An antibody Fv against Ehrlichia chaffeensis holo-[acyl-carrier-protein] synthase

The starting design was an antibody Fv that sat across a mostly helical face of holo-[acyl-carrier-protein] synthase from Ehrlichia chaffeensis, touching it with both VH and VL. Nothing here was measured: every structure and outcome is a prediction.

Target sequence: MILGIGTDIVYVPRISNLWKKFGTKFLKRVFSEKEIEDSKKYTNFDAQVRHFAKRFAAKEAYVKAVGTGFGKSIKMPDIIVSNNLHGKPQITINNSNIKYKIELSISDEKDYAIAFVVLYTEL

Starting design: VH: QVQLVQSGAEVKKPGASVKVSCKAFGYTSTLDFVHWVRQAPGQGLEWVGWISAFFDETNYAQKFQGRVTMTRDTSISTAYMELSRLRSDDTAVYYCARSLDLFFDMAIWGQGTMVTVSS VL: DIQMTQSPSSVSASVGDRVTIACRASESVDKLVNWYQQRPGKAPQLLIYAATLLGSGVPSRFSGSGSGTDFTLTINSLQPEDFATYYCQQDYSFPLTFGGGTKLEIK

Co-folded model of the target and the binder:
């Protein structure tokens, strides 16, 4: 049973602009320590920006699927985007006992990243 | 959806201060940036400054440095702009405006607060 | 500070016309330009963000283009409610800055 869906599109240079304006404060307040650590595999700034843009889109899509927004019970770093053993992106929620499952798909094209989230329960 | 409601019109004498409030209804996120924009009668839009609860930062246009203070009270979803040492050319409508996320486009605007500075 | 220069400062047009408004930044702002509509006596409303993306609920007759320093707002098939003042605004760097406005008047 589908409980919610959410999608978000991000113009990637808006992420680099936030990073340039706020430096490490932007990274630490938006991304988990794991997501920041995962970015270090890229030596190219543009690749790092795309990494963060994808995760930003995924967090927004998740919050839209839940329907509650940020800042109440969920903070941006608590939504952790990672890859499983097969390279598939996934979301884990830090410090939460959620009773639903989360599916995530991420795509990007040059200047844009898009994320799509489905919340569901098994029948 | 989200609405911004500003405090009422003010008439001030030169040298006084004014504090305009902007209360958000409907959406209670602390991610949003709050901008203040003014418009003198018959004139264009002028950015006064910005405050972020999320980054705990402010930024003011140079001509207002030292005269403007922007604050927020997130417990009541209200932002404030205080402009001191008023002069006649500060007469304007003062708008608050907000993005819905961490970006800078001003998606939601308050109704405006007329501040008149006259002797 | 990045200066935003709009042209023309005013334009007269008829319902059904196509109108183009230009905005030039004093230095590159990538696509980080927003457009606002202000009807007389009203607060501004967001039309376009990131140079080309329509704001929520904005009719498709509005479109934006540009990158770097040169930006354009186009209004196709003007409607009576489109007679207003239009502002561009860069959000690339602090301080954020508006163009001087373009007043669109009925002919």
């Amino acid at each position: 049973m589908i409980l919610g869906i959410g999608t978000d599109i991000v113009y990637v240079p808006r992420i680099s602009n936030l990073w340039k304006k706020f430096g490490t404060k932007f990274l630490k307040r938006v991304f988990s320590e794991k997501e920041i650590e995962d970015s270090k595999k890229y030596t190219n700034f543009d690749a790092q920006v795309r990494h963060f843009a994808k995760r930003f889109a995924a967090k927004e899509a998740y919050v839209k699927a839940v329907g509650t927004g940020f800042g109440k019970s969920i903070k941006m770093p608590d939504i952790i985007v990672s890859n499983n053993l097969h390279g598939k992106p996934q979301i884990t929620i830090n410090n939460s006992n959620i009773k639903y499952k989360i599916e995530l798909s991420i795509s990007d094209e040059k200047d844009y990243a898009i994320a799509f989230v489905v919340l569901y329960t098994e029948l | 959806q989200v609405q911004l409601v500003q405090s009422g019109a003010e008439v001030k004498k030169p040298g006084a201060s004014v504090k305009v409030s902007c209360k958000a209804f409907g959406y209670t996120s602390t991610l949003d940036f709050v901008h203040w924009v003014r418009q003198a009668p018959g004139q264009g839009l002028e950015w006064v400054g910005w405050i972020s609860a999320f980054f705990d930062e402010t930024n003011y246009a140079q001509k207002f440095q030292g005269r403007v203070t922007m604050t927020r009270d997130t417990s009541i979803s209200t932002a404030y702009m205080e402009l001191s040492r008023l002069r006649s050319d500060d007469t304007a409508v003062y708008y608050c405006a907000r993005s819905l996320d961490l970006f800078f486009d001003m998606a939601i605007w308050g109704q405006g607060t007329m501040v008149t500075v006259s002797s | 500070d990045i200066q935003m220069t709009q042209s023309p400062s005013s334009v007269s047009a008829s319902v059904g016309d196509r109108v183009t408004i230009a905005c030039r930044a004093s230095e590159s702002v990538d696509k980080l330009v927003n457009w606002y509509q202000q009807r007389p006596g009203k607060a501004p409303q967001l039309l376009i963000y990131a140079a080309t993306l329509l704001g929520s609920g904005v009719p498709s007759r509005f479109s934006g283009s540009g990158s770097g320093t040169d930006f354009t707002l186009t209004i196709n098939s003007l409607q009576p409610e489109d007679f207003a003042t239009y502002y561009c605004q860069q959000d690339y760097s602090f301080p954020l800055t508006f163009g001087g406005g373009t007043k669109l008047e009925i002919k």

Numbering is sequential along each chain and follows no antibody scheme. Binder residues are labelled VH or VL, and unlabelled residues belong to the target.

In CDR-H3, VH Phe103 lay against Arg14, Ile15, Leu18 and Phe56, VH Phe104 covered Leu18, Lys21 and Phe22, and VH Asp105 formed a salt bridge with Arg14. In CDR-H2, VH Trp50, VH Phe55 and VH Glu57 gathered around Phe22, while VH Phe54 met Arg29 and Val30. VH Leu31 reached Phe70 and Met76, and VL rested along Tyr11, Arg14, Asn17 and Lys21.

Step 1. Together, VH L31Y and VL Y92K were predicted to bind better, and this became the working design. The tyrosine at VH 31 kept Met76 but left Phe70. In CDR-L3, VL Lys92 retained the backbone hydrogen bond to Lys21 and dropped the one to Asn17. Nearby, VL Lys31 gained a backbone hydrogen bond to Tyr11 and VL Leu32 reached Arg14. A better seating of VL may explain the gain, though this step did not separate the swaps.

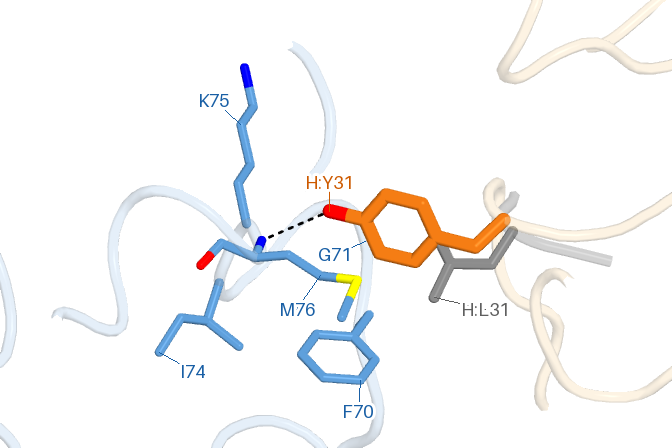
VH L31Y near Phe70, Lys75 and Met76, with the old side chain in gray, the new one in orange and target residues in blue. These views use one predicted model apiece and draw its polar contacts as dashes; the text follows the consensus of the predictions, so the two can differ.

Step 2. VH F104Y with VL K31L gave a large predicted loss. The tyrosine in CDR-H3 held on to Leu18 but lost Lys21 and Phe22, perhaps because its hydroxyl fitted poorly on that largely nonpolar surface. The leucine in CDR-L1 still lay against Tyr11, without the backbone hydrogen bond. Either swap could have been responsible.

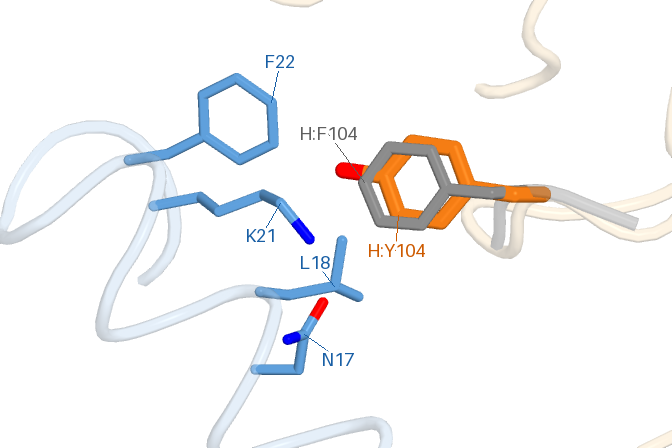
VH F104Y beside target Asn17, Leu18, Lys21 and Phe22.

Step 3. VL S93N was expected to help slightly and was carried into the working design. Serine and asparagine both only grazed Lys21 from CDR-L3, so the contacts did not explain the gain.

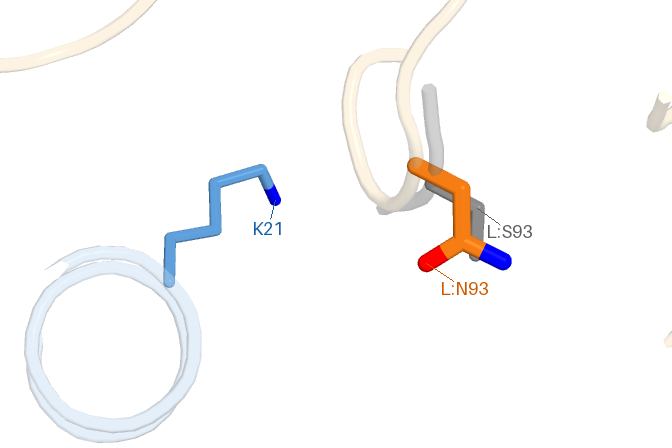
VL S93N beside target Lys21.

Step 4. VH D32S and VL D30E left predicted binding about the same and were not kept. Neither residue at VH 32 made lasting contact, and the longer acid at VL 30 merely brushed Pro13 as well as Tyr11. Both positions appeared peripheral.

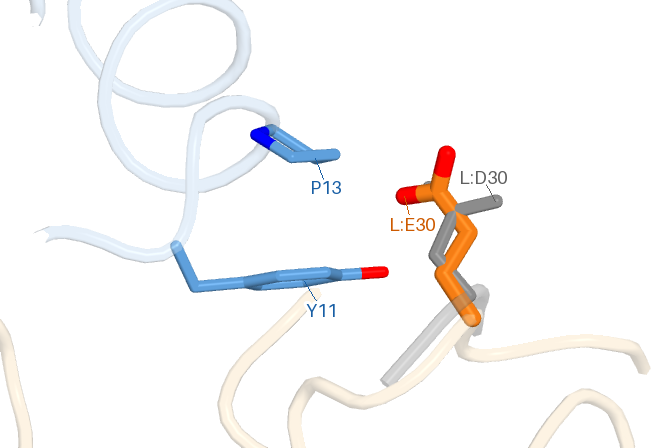
VL D30E near target Tyr11 and Pro13.

Step 5. VL V33L made no appreciable difference to the prediction, so the valine stayed. This CDR-L1 position did not engage the target with either side chain. Contacts shifted elsewhere, including a new salt bridge from VH Asp56 to Arg29, without net benefit.

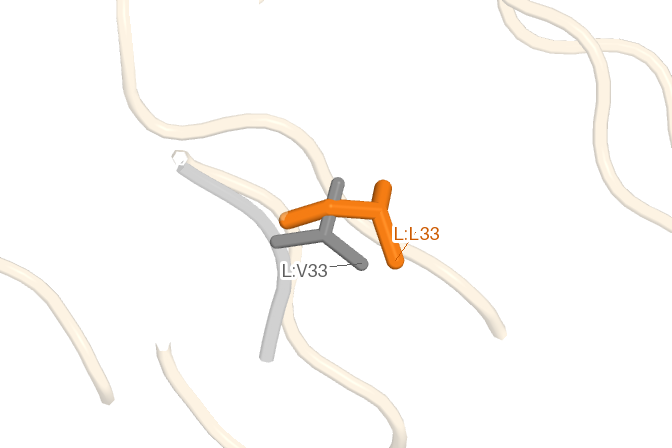
VL V33L, with no target residue near enough to be drawn.

Step 6. The design carrying VH T28Q and VH F103D was predicted to bind far worse. VH 28 lost only a glancing contact with Phe70. The aspartate at VH 103 formed a salt bridge with Arg14 but gave up Ile15, Leu18 and Phe56, and VH Asp105 lost its own bridge to that arginine. The likelier cause was the missing ring, since a new ion pair would do little to cover the hydrophobic patch it left behind.

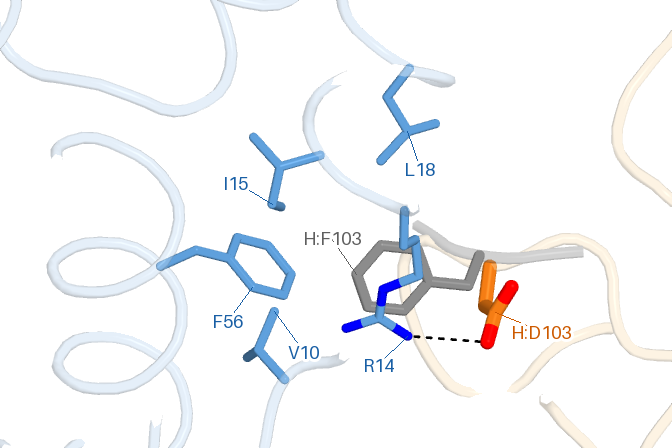
VH F103D among target Arg14, Ile15, Leu18 and Phe56.

Step 7. VH Y31L, a return to the starting residue, was predicted to be neutral, and the tyrosine was retained. In the model of the current working design, VH Tyr31 touched both Phe70 and Met76 and hydrogen-bonded to Glu60. Leucine kept the nonpolar contacts without that bond. The tyrosine thus seemed dispensable, which pointed to VL Y92K as the more useful swap of step 1.

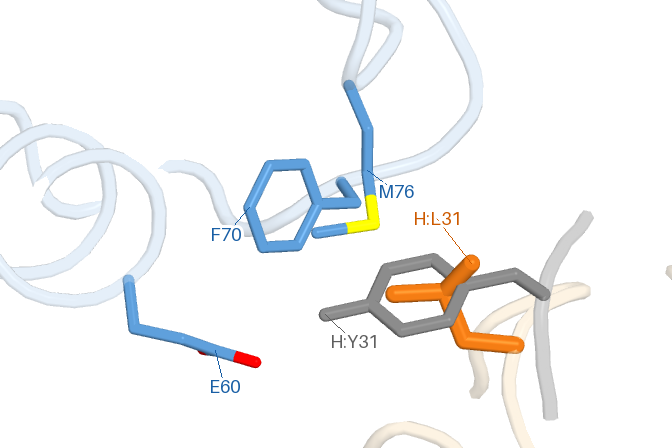
VH Y31L near target Glu60, Phe70 and Met76.

Step 8. Combining VH F55Q with VL A50F was expected to reduce affinity sharply. VH Phe55 had nestled against Phe22, Lys25 and Phe26, with backbone hydrogen bonds to Lys25 and Arg29, while VL Ala50 had sat against Tyr11. The variant could not be placed reliably on the target, so its contacts were unknown. Losing an aromatic anchor and crowding Tyr11 were both plausible causes.

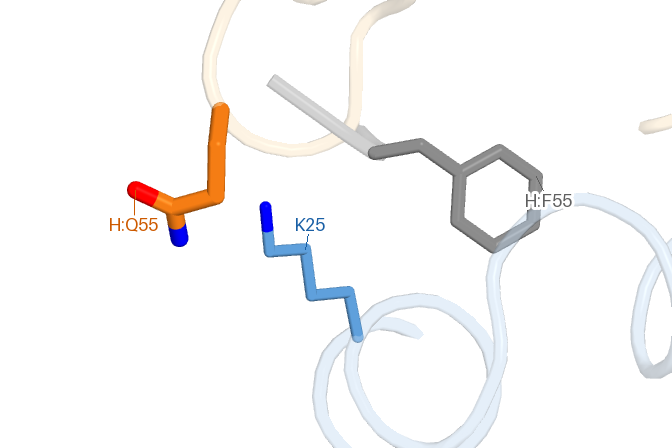
VH F55Q near target Lys25, with the earlier binder superimposed on the new pose.

Step 9. VL L32M and VL D91Y produced a large predicted loss. The methionine kept Tyr11 and Asn17 and traded Arg14 for Pro13. The tyrosine pressed against Arg14, where the aspartate had only skirted Arg14, Asn17 and Lys21, and VH Phe103 came away from Ile15. A bulky ring replacing an acid beside Arg14 may have disturbed the seating of CDR-H3, but this pair alone could not establish that.

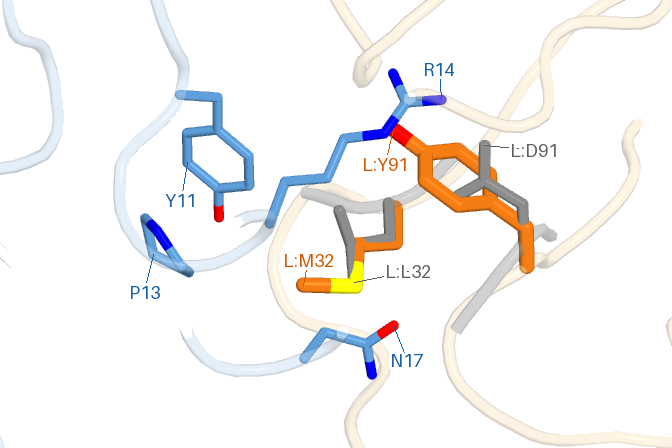
VL L32M and VL D91Y beside target Tyr11, Pro13, Arg14 and Asn17.

Step 10. On its own, VH F103V was expected to hurt badly. Valine still met Arg14 but no longer reached Ile15, Leu18 or Phe56. With no second swap and no added charge to blame, this suggested that being hydrophobic was not enough here, and that the side chain needed the reach and breadth of the ring.

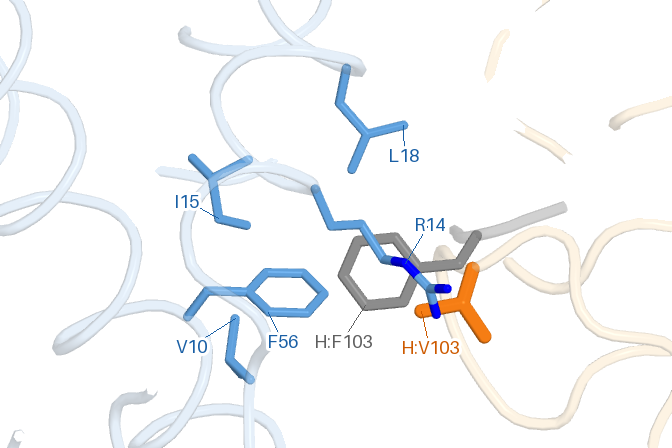
VH F103V among target Val10, Arg14, Ile15, Leu18 and Phe56.

Step 11. With VH W50L, predicted binding was essentially unchanged, and the swap was not adopted. Leucine lost the tryptophan's contact with Phe22 and made no stable one of its own. That contact was apparently expendable, perhaps because other VH side chains also covered Phe22.

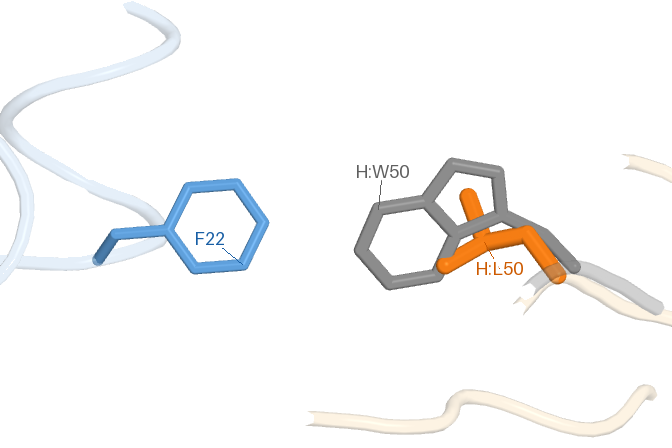
VH W50L beside target Phe22.

Step 12. VH F33Y was predicted to bind worse. The phenylalanine in CDR-H1 had made no consistent contact, and the tyrosine just reached Leu18 and Phe22. Meanwhile VH Phe55 lost its backbone hydrogen bond to Arg29, and VH Leu102 left Phe56. A hydroxyl at the edge of the hydrophobic patch may have unsettled the neighbouring loops.

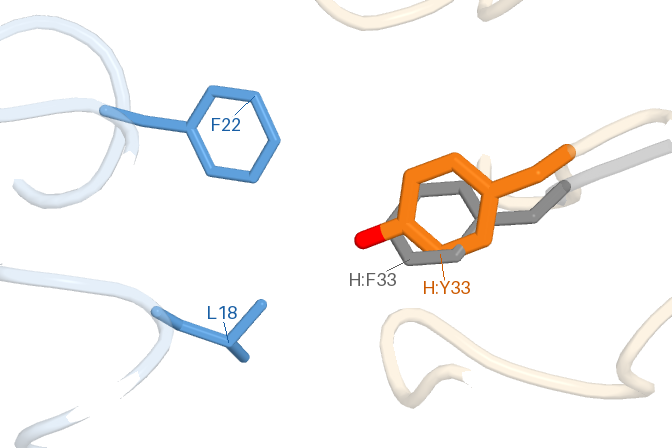
VH F33Y near target Leu18 and Phe22.

Step 13. The adjacent swaps VH F54L and VH F55W were expected to reduce affinity greatly. The leucine stayed against Arg29 but lost its backbone hydrogen bond there, along with the contact to Val30. The tryptophan kept Phe22, Lys25 and Phe26, yet also lost its backbone bond to Arg29. CDR-H2 seemed to depend on a close fit of shape, although the cost could not be divided between the smaller and the larger residue.

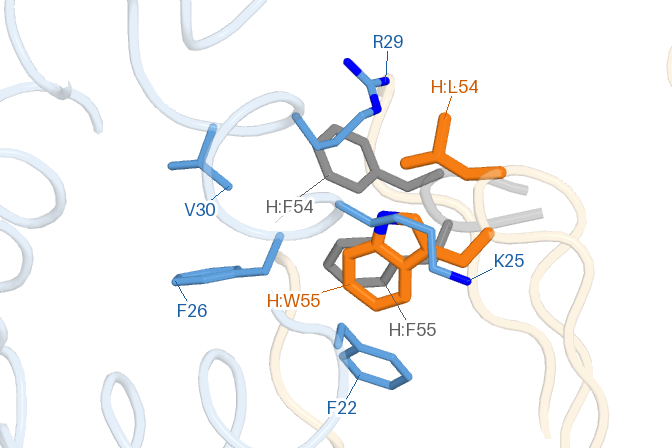
VH F54L and VH F55W beside target Phe22, Lys25, Phe26, Arg29 and Val30.

Step 14. VH F54Y came out as a predicted loss. Tyrosine preserved the phenylalanine's contacts and added hydrogen bonds to the backbone of Arg29 and Val30. However, VH Phe55 again lost its bond to Arg29, and VH Leu102 its contact with Phe56. A hydroxyl must shed water to enter an interface, and the new bonds may not have repaid that cost and the nearby disturbance.

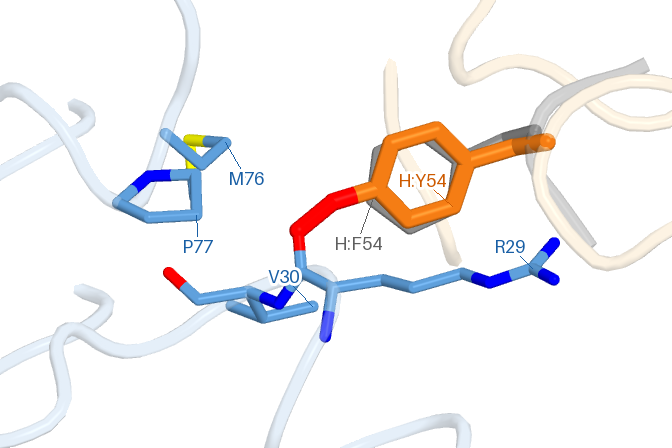
VH F54Y near target Arg29, Val30, Met76 and Pro77.

Step 15. VH F103L paired with VH D105E was expected to hurt. The glutamate maintained the salt bridge to Arg14, whereas the leucine only skimmed Arg14 and Phe56 and missed Ile15 and Leu18. Incomplete filling at VH 103 was the likelier explanation, in keeping with the valine and aspartate results.

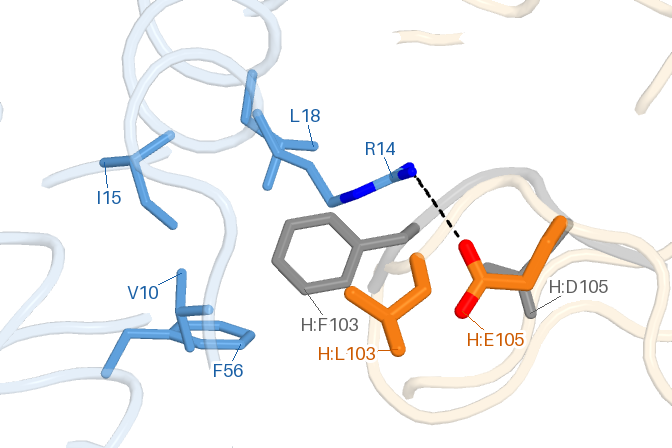
VH F103L and VH D105E among target Arg14, Ile15, Leu18 and Phe56.

Step 16. After VL L32I and VL Y49Q, the design was predicted to bind worse. Isoleucine met Tyr11, Arg14 and Asn17 just as leucine had. At framework position VL 49, glutamine scarcely reached Arg14, against which the tyrosine had rested. Aromatic rings make good partners for arginine, so that lost contact may have mattered, though the branching of isoleucine could also have contributed.

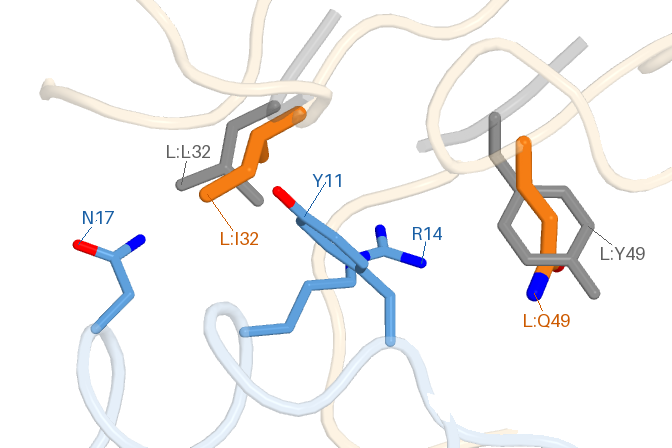
VL L32I and VL Y49Q beside target Tyr11, Arg14 and Asn17.

Step 17. VH T30N plus VL Y49W was expected to reduce affinity. The asparagine, like the threonine before it, made only faint contacts around Gly71 and Lys75. The tryptophan kept Arg14 and extended to Ile9. These contacts offered no clear reason for the loss.

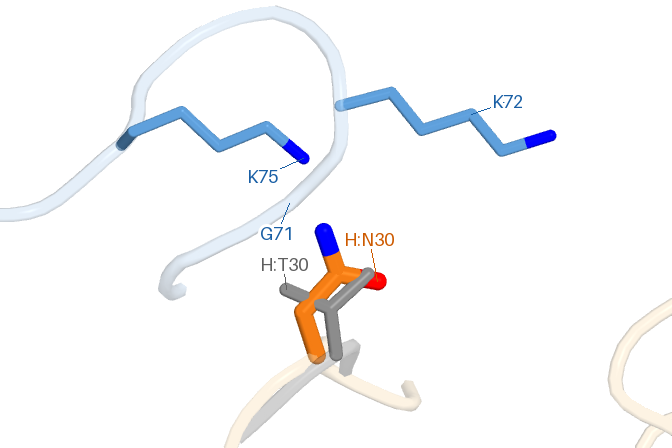
VH T30N near target Gly71, Lys72 and Lys75.

Step 18. VH Y31L with VL L32M gave a slight predicted gain, and both entered the working design. VH Leu31 had no persistent contact this time. The flexible VL Met32 added Pro13 while keeping Tyr11, Arg14 and Asn17, and VL Asp91 formed a salt bridge with Arg14. Since VH Y31L alone had been neutral, the methionine probably supplied the benefit, making VL D91Y the likelier culprit in step 9. VH Phe55 lost its backbone bond to Arg29 here too, so that loss alone was unlikely to explain the earlier setbacks.

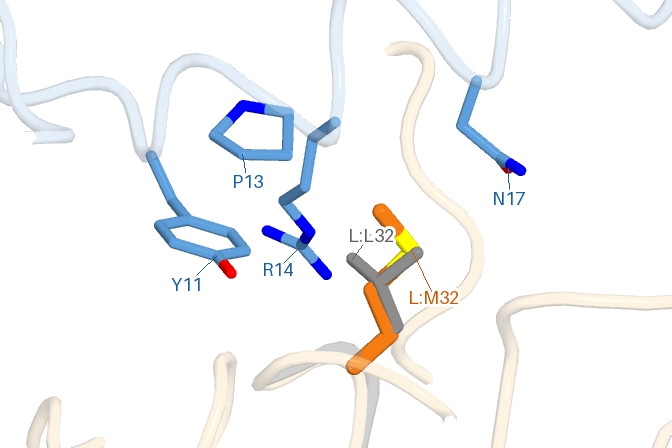
VL L32M beside target Tyr11, Pro13, Arg14 and Asn17.

Step 19. The reversal VL N93S left predicted binding level, and the asparagine remained. Both residues made only marginal contact with Lys21, suggesting that the small advantage of step 3 was fragile or depended on the surrounding sequence.

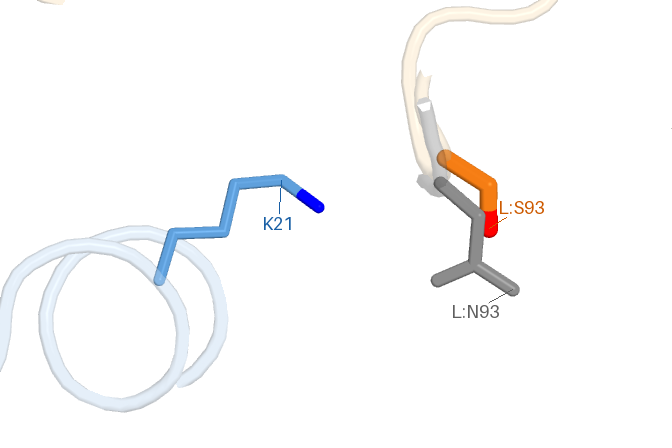
VL N93S beside target Lys21.

The best design overall was the one from step 18. It carried VL L32M, VL Y92K and VL S93N, with VH back at its starting sequence. Its interface was modelled with confidence, and it was predicted to bind far better than the starting design.

Final design: VH: QVQLVQSGAEVKKPGASVKVSCKAFGYTSTLDFVHWVRQAPGQGLEWVGWISAFFDETNYAQKFQGRVTMTRDTSISTAYMELSRLRSDDTAVYYCARSLDLFFDMAIWGQGTMVTVSS VL: DIQMTQSPSSVSASVGDRVTIACRASESVDKMVNWYQQRPGKAPQLLIYAATLLGSGVPSRFSGSGSGTDFTLTINSLQPEDFATYYCQQDKNFPLTFGGGTKLEIK

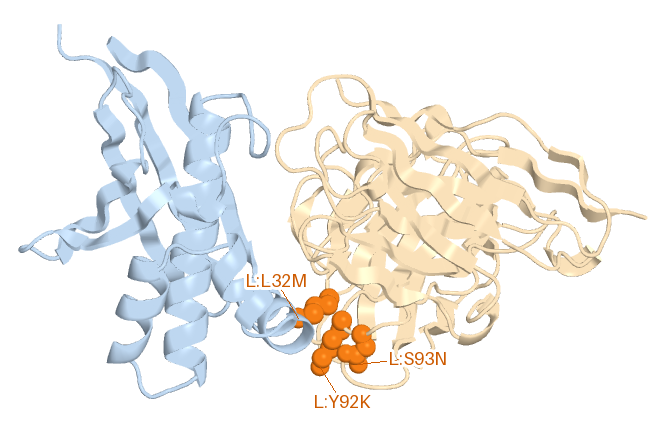
The whole final complex, with the target in pale blue, the binder in pale orange and the side chains that differ from the start as orange spheres.

For this target, the predictions favored phenylalanines laid over the hydrophobic surface of the helices. The clearest case was VH Phe103, which spanned Arg14, Ile15, Leu18 and Phe56, and every design with a smaller residue there fared worse. VH Phe54, against Arg29 and Val30, was preferred even to tyrosine. VH Phe55 and VH Phe104 around Phe22 also looked worth keeping, although each was changed only alongside another swap. Around this core, the favored design set acids against basic residues, with VH Asp105 and VL Asp91 at Arg14 and VH Glu57 at Lys25.

The predicted gains lay in VL, most plausibly from a flexible hydrophobic methionine at VL 32, reaching from Tyr11 to Asn17, and a lysine at VL 92, whose backbone bonded to Asn17 and Lys21. VH 31, VH 32, VH 50, VL 30, VL 33 and VL 93 were fairly indifferent to the swaps tried. The predictions argued against shrinking the core rings or adding hydroxyls at VH 33 and VH 54 and, less certainly, against a bulky ring at VL 91 or replacing VL Tyr49. They favored preserving the fit of the aromatic core over adding hydrogen bonds or salt bridges at its expense.